The starting design was a 76-residue minibinder, two helices joined by an acidic loop, lying against a largely helical face of its target, a nucleotidyltransferase substrate binding protein from Bacteroidota. All structures and binding effects described here were computed, not measured in experiments.

Target sequence: MENEDIRWVQRFNNFNKALNSLGVAIEEFREDENDEIVKVGMIKFFEMTYELAWNTMKDYYENQGETGIQGSKDAIKLSFTRGLITDAQKWFDMVDSRKLSVHTYDEDTANEVAKDIVDTYYNLFIQLQTRLQLEKLSS

Starting binder sequence: MSKNDDEDDSVRLFSKFVSRVKKVVKIVLELLSDFDSSDDDDDGELFSSFFLSLIEFLLFALRESEKQAEEEEREQ

In the middle of the interface, binder Ile27, Val28, Leu31, Phe47, Phe50 and Leu54 covered a hydrophobic patch around target Phe45 and Met48, while binder Leu46 rested on target Glu51 and Leu52. At one end, binder Phe17, Val21, Phe57 and Ala61 gathered around target Ile37, and binder Arg20 formed salt bridges with target Glu31 and Asp35. At the other, binder Asp43 paired with target Arg11 and hydrogen-bonded to target Asn14.

The first design, Asp41→Asn + Glu56→Asp, ranked far higher than the start. Both positions lay in the binder's second helix. Asp41 had only grazed target Asn14, Asn41 made no lasting contact, and neither acid at position 56 held on to the target. Elsewhere, binder Leu46 gained packing against target Met48 and binder Ser53 against target Lys44, while binder Phe47 left target Leu52. These shifts did not readily explain so large a gain, and neither change was tested alone. This became the working design.

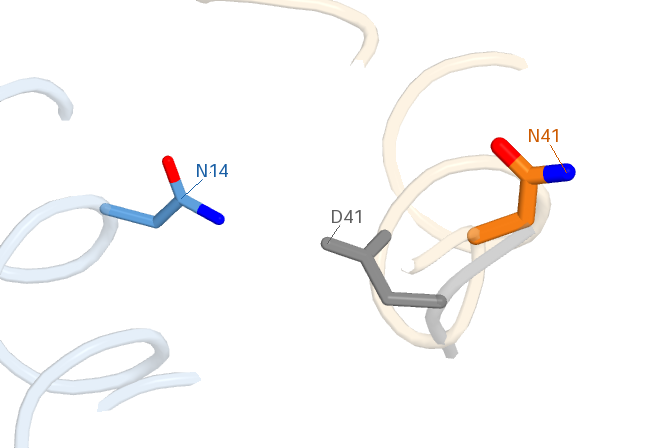
Asp41→Asn near target Asn14, with the old side chain in gray, the new one in orange and target residues in blue. Throughout, dashed lines are the polar contacts of just the one model drawn; the text counts only contacts that most of the models share.

Leu46→Ile + Phe47→Tyr + Phe57→Leu, all in the second helix, gave a poorer predicted binder than the working design. Ile46 kept target Glu51 and Leu52 but lost Met48. Tyr47, with its added hydroxyl, hydrogen-bonded to target Asn14 and lay against Met48, and Leu57 retained target Ile37 and Val40 while adding a backbone hydrogen bond to Tyr105. However, binder Phe35 came away from target Asn14, and binder Ser53 lost its hydrogen bond to target Lys44. The new bonds apparently did not repay the disturbance, though no single change could be blamed.

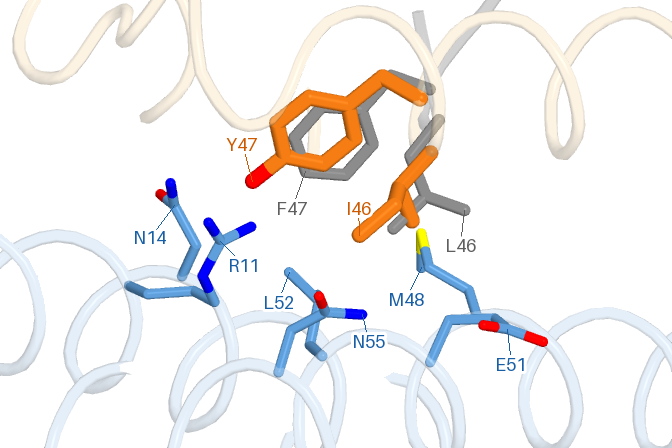
Leu46→Ile and Phe47→Tyr with target Asn14, Met48, Glu51 and Leu52.

With Asp43→Ser alone, predicted affinity was lower. Near the start of the second helix, the aspartate had both hydrogen-bonded to target Asn14 and formed a salt bridge with target Arg11. Serine preserved the hydrogen bond but had no charge to offer the arginine, which suggested that the salt bridge was the valuable part. Asp43 stayed.

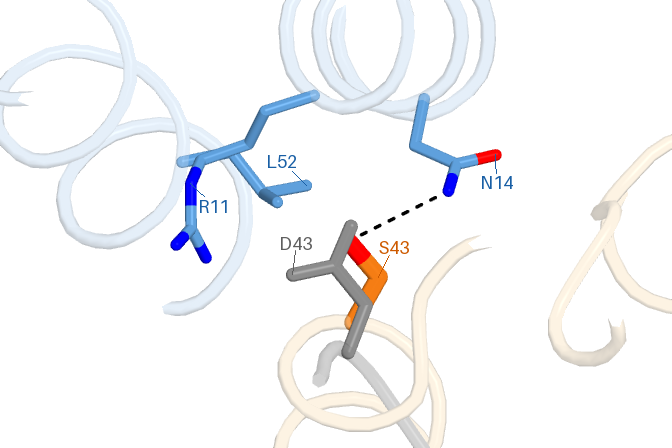
Asp43→Ser with target Arg11, Asn14 and Leu52.

Arg20→Glu, a charge reversal in the first helix, scored above the working design. Both side chains lay against target Asp35 and Ile37, but the arginine's salt bridge to Asp35 gave way to two negative charges close together. That would ordinarily be unfavorable, so the contacts did not account for the result. Glu20 was carried forward.

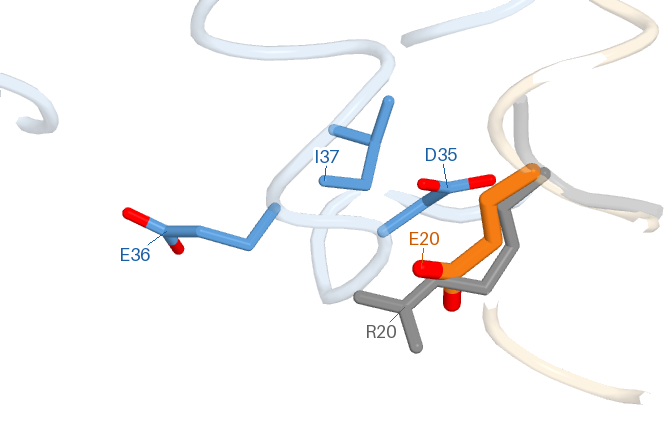
Arg20→Glu beside target Asp35, Glu36 and Ile37.

With Asp34→Glu + Asp42→Leu + Leu46→Ile, predicted binding was improved. At the end of the first helix, Glu34 met target Lys17 just as the aspartate had, and Ile46 kept the leucine's contacts with target Met48, Glu51 and Leu52. Position 42, early in the second helix, traded a salt bridge with target Arg11 for packing against Arg11 and Asn55. Binder Asp40, in the loop, now paired with that arginine, and binder Asp43 packed against it too. Enclosing the arginine while still matching its charge may have helped, but the contributions were not separated. All three changes entered the working design.

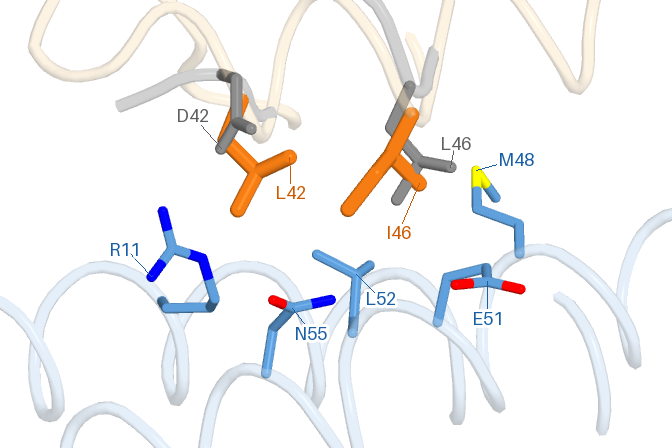
Leu46→Ile and Asp42→Leu with target Arg11, Met48, Glu51, Leu52 and Asn55.

The design with Glu20→Asn + Phe47→Leu + Phe57→Trp ranked lower. Asn20 replaced the like-charge pairing at target Asp35 with a hydrogen bond, and Trp57 added target Glu36 to the phenylalanine's contacts with Ile37, Val40 and Tyr105. Leu47, like Phe47, only brushed target Met48. The losses appeared elsewhere: binder Leu31 withdrew from target Ser21 and Phe45, and binder Asp36 lost a backbone hydrogen bond to target Asn14. The ring at position 47 might have been supporting its neighbors, though this design alone could not show it.

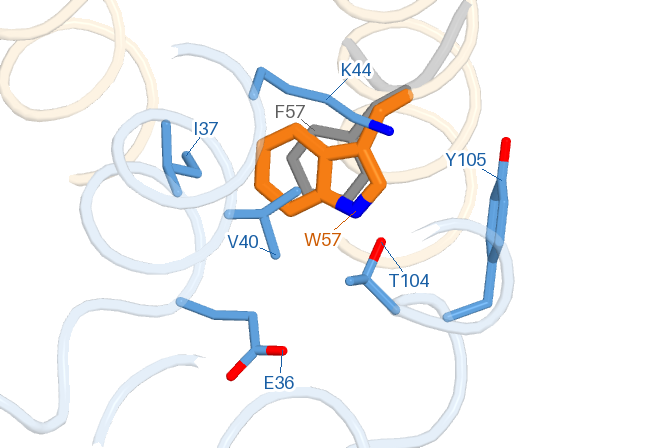
Phe57→Trp among target Glu36, Ile37, Val40, Lys44 and Tyr105.

Val28→Ala + Ser48→Ala + Phe57→Trp left predicted binding essentially unchanged and was not adopted. Binder position 28 in the first helix only skimmed target Phe45 with either side chain, and binder position 48 in the second had no persistent contact. Trp57 again reached target Glu36, with no evident benefit. Its tolerance here made it a less likely cause of the preceding drop.

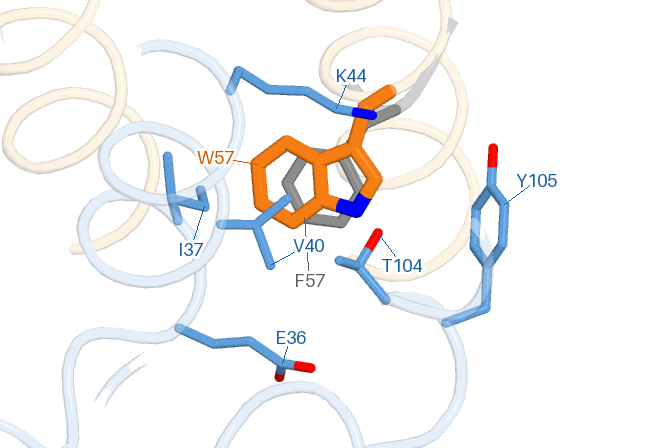
Phe57→Trp with target Glu36, Ile37, Val40, Thr104 and Tyr105.

Two loop changes, Phe35→Gln + Asp39→Glu, made a far poorer predicted binder. Phe35 had rested on target Asn14 and Leu52, whereas the polar glutamine scarcely reached Asn14. Asp39 had hydrogen-bonded to target Gln10, and the longer glutamate found no stable partner. Binder Leu31 and Asp36 also lost the contacts with target Ser21, Phe45 and Asn14 noted above. Removing hydrophobic cover from target Leu52 was a plausible cause, but either change could have contributed.

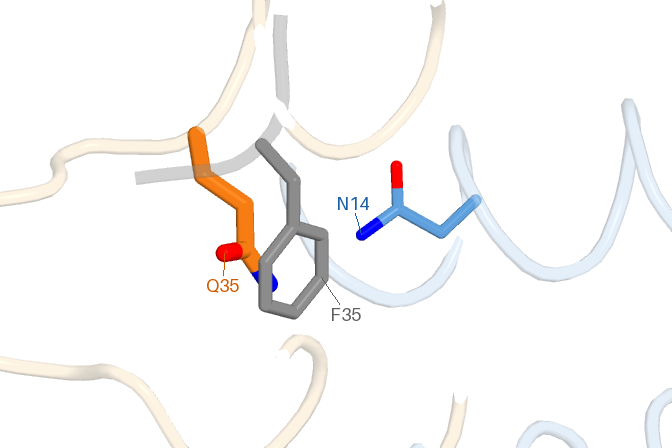
Phe35→Gln near target Asn14, with the old binder laid onto the new pose.

Ser10→Ile + Arg74→Glu scored about level with the working design. These positions, early in the first helix and late in the second, did not engage the target before or after, which probably explained the indifference to added hydrophobicity and reversed charge. Neither change was kept.

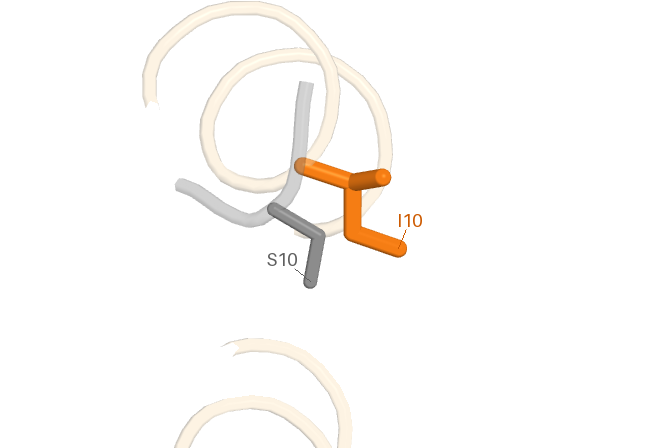
Ser10→Ile, with no target residue close enough to be drawn.

For Glu20→Asn + Asp39→Ser, predicted affinity was about the same, and the working design stood. Asn20 hydrogen-bonded to target Asp35 and stayed against Ile37, while Ser39 gave up target Gln10. Unless the two effects cancelled, neither relieving the like charges nor losing that loop contact mattered much. This turned suspicion toward Phe47→Leu and Phe35→Gln in the earlier combinations.

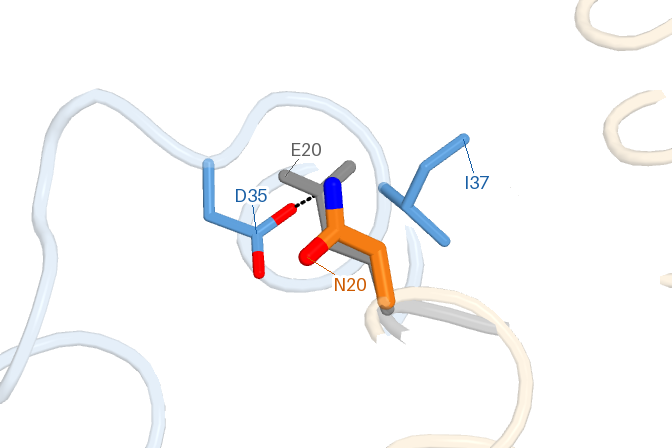
Glu20→Asn beside target Asp35 and Ile37.

Glu20→Asn + Phe35→Leu ranked alongside the working design and did not replace it. Asn20 behaved as before, and Leu35 made only glancing contact with target Asn14 and Lys17. Binder Lys23 lost its salt bridge to target Asp35, while binder Asp43 picked up target Leu52 and binder Phe47 picked up target Asn14. Leucine and glutamine had both surrendered the phenylalanine's packing, yet their designs fared very differently. Hydrophobic character at binder position 35 may therefore have counted for more than those particular contacts.

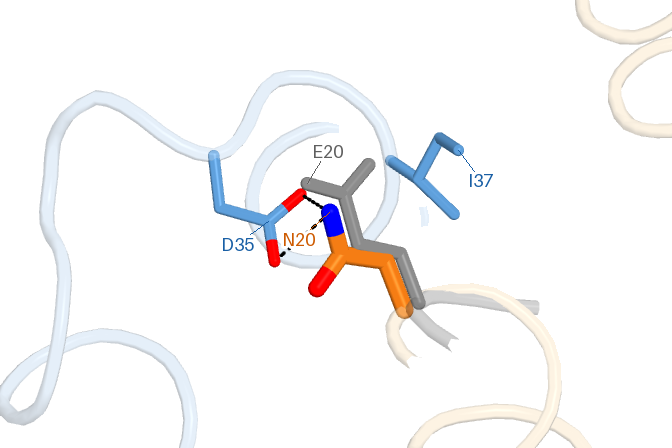
Glu20→Asn with target Asp35 and Ile37.

The single change Ile46→Ala sharply reduced predicted binding. Isoleucine had spanned target Met48, Glu51 and Leu52, and alanine's methyl group was too short to stay in contact with any of them. Binder Phe35 also lost target Leu52, binder Leu31 lost target Ser21, and binder Asp36 lost its backbone hydrogen bond to target Asn14. A bulky aliphatic side chain at position 46 appeared to anchor this whole end of the interface.

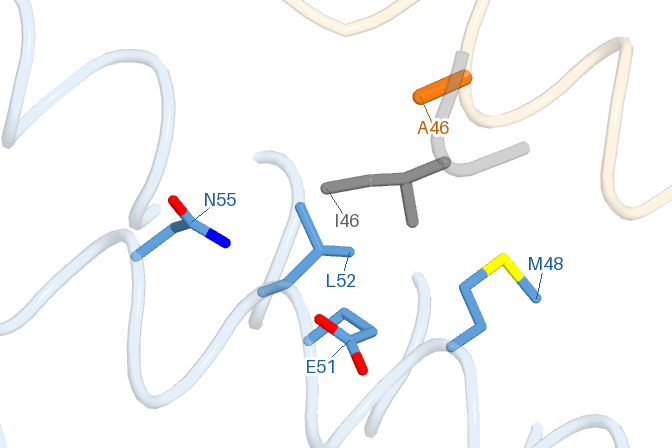
Ile46→Ala facing target Met48, Glu51, Leu52 and Asn55.

Val21→Ala + Leu42→Ala was a comparable predicted binder and was not carried forward. In the first helix, both valine and alanine at position 21 lay at the very edge of target Ile37. Ala42 lost the leucine's packing against target Asn55 and only just reached Arg11. That packing thus seemed dispensable, so any earlier benefit from Asp42→Leu may have come from removing the aspartate.

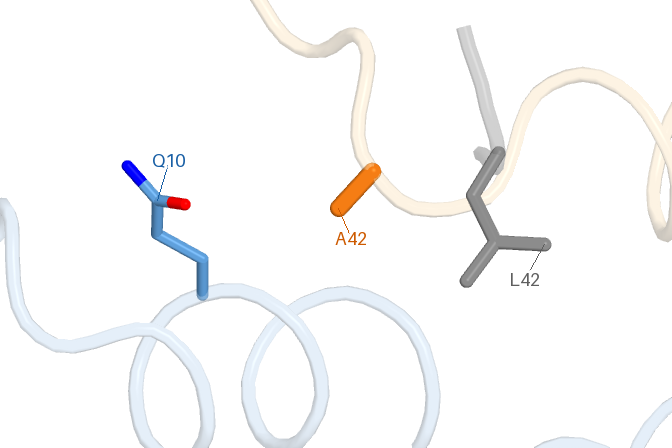
Leu42→Ala with target Gln10, the old binder laid onto the new pose.

Glu20→Tyr + Asp56→Leu scored far below the working design. Tyr20 left the glutamate's place at target Asp35 and Ile37 and hovered near target Ala25, Val38, Gly41, Met42 and Phe45. Binder Lys23 lost target Asp35 and Val38, and binder Val24 lost target Ile37, suggesting that the first helix had shifted. Leu56 gave up only a faint contact with target Tyr105.

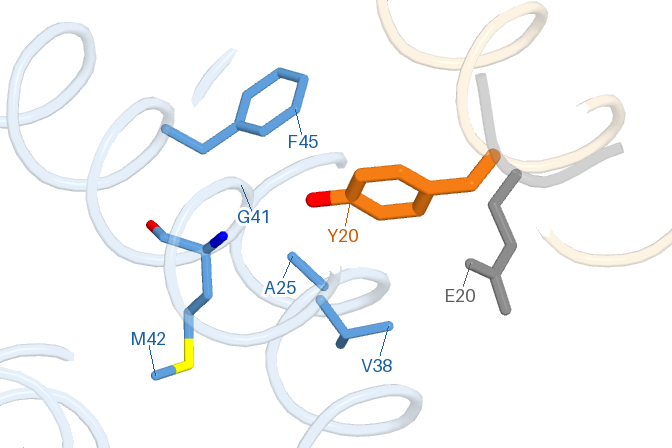
Glu20→Tyr with target Ala25, Val38, Gly41, Met42 and Phe45, the old binder laid onto the new pose.

After Lys16→Gln + Asp40→His + Ile46→Asn, predicted affinity was far lower, and no dependable arrangement of the complex emerged. In the working design, Lys16 in the first helix had only grazed target Asp32, but Asp40 had formed a salt bridge with target Arg11, and Ile46 had covered target Met48, Glu51 and Leu52. A polar amide suits that partly hydrophobic surface poorly, and the alanine result made position 46 the leading suspect, although the lost loop charge could have added to the damage.

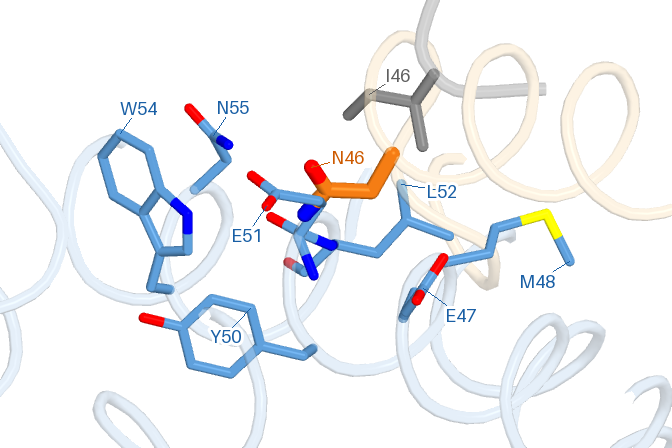
Ile46→Asn with target Met48, Glu51, Leu52 and Asn55, the variant laid onto the earlier design's pose.

Glu20→Tyr on its own ranked far lower than the working design. The binder could not be placed reliably on the target, so there were no new contacts to interpret. Tyrosine was enough to cause a large drop without any change at position 56. Since arginine, glutamate and asparagine had all fitted beside target Asp35 and Ile37, the rigid aromatic ring was a likelier problem than the loss of charge.

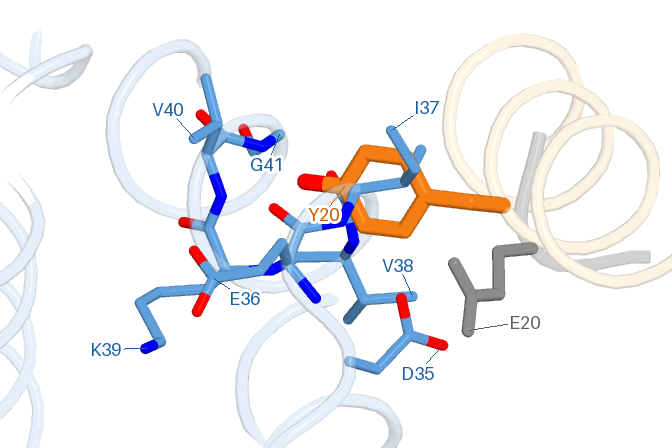
Glu20→Tyr with target Asp35, Glu36, Ile37 and Val38, the variant laid onto the earlier design's pose.

Leu31→Gln + Asp39→Asn + Asp56→Pro was a much poorer predicted binder, and its position on the target was too uncertain to interpret. Leu31, in the first helix, had nestled among target Lys17, Ser21, Phe45 and Met48, where glutamine would bring a polar group to the hydrophobic patch. Asp56 had made only slight contact with target Tyr105, but proline there could kink the second helix. Either seemed a likelier cause than disturbing the hydrogen bond from Asp39 to target Gln10, though none of the three changes was isolated.

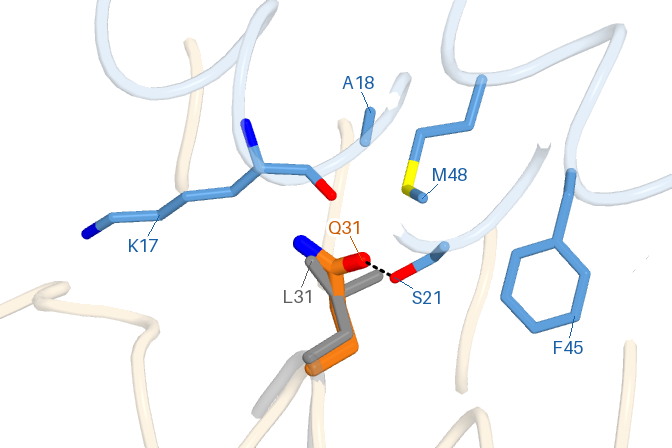
Leu31→Gln with target Lys17, Ala18, Ser21, Phe45 and Met48.

The best design overall carried Arg20→Glu + Asp34→Glu + Asp41→Asn + Asp42→Leu + Leu46→Ile + Glu56→Asp. It ranked far higher than the start, and its interface was predicted with confidence.

Final binder sequence: MSKNDDEDDSVRLFSKFVSEVKKVVKIVLELLSEFDSSDDNLDGEIFSSFFLSLIDFLLFALRESEKQAEEEEREQ

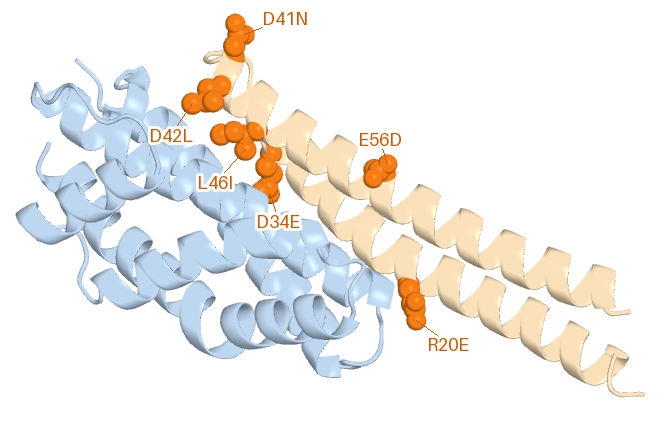
The whole final complex, with the target in pale blue, the binder in pale orange and the side chains that differ from the start as orange spheres.

The predictions favored a hydrophobic center with polar and charged edges. The clearest requirement was a bulky aliphatic side chain, isoleucine or leucine, at binder position 46 against target Met48, Glu51 and Leu52. Binder Ile27, Leu31 and Phe50 covered the patch around target Phe45, binder Phe17, Val24 and Phe57 surrounded target Ile37, and binder Phe57 and Phe60 met target Tyr105, though none of these was tested singly. Target Arg11 was best matched by an acid at binder position 43, with binder Asp40 supplying a second salt bridge. Binder position 20 did better with glutamate than arginine and appeared to accept asparagine, while the combined changes pointed less firmly to a hydrophobic residue at binder position 35 and phenylalanine at 47. The predictions argued directly against tyrosine at binder position 20, serine at 43 and alanine at 46, and more tentatively against polar side chains at 31, 35 or 46 and proline within the second helix.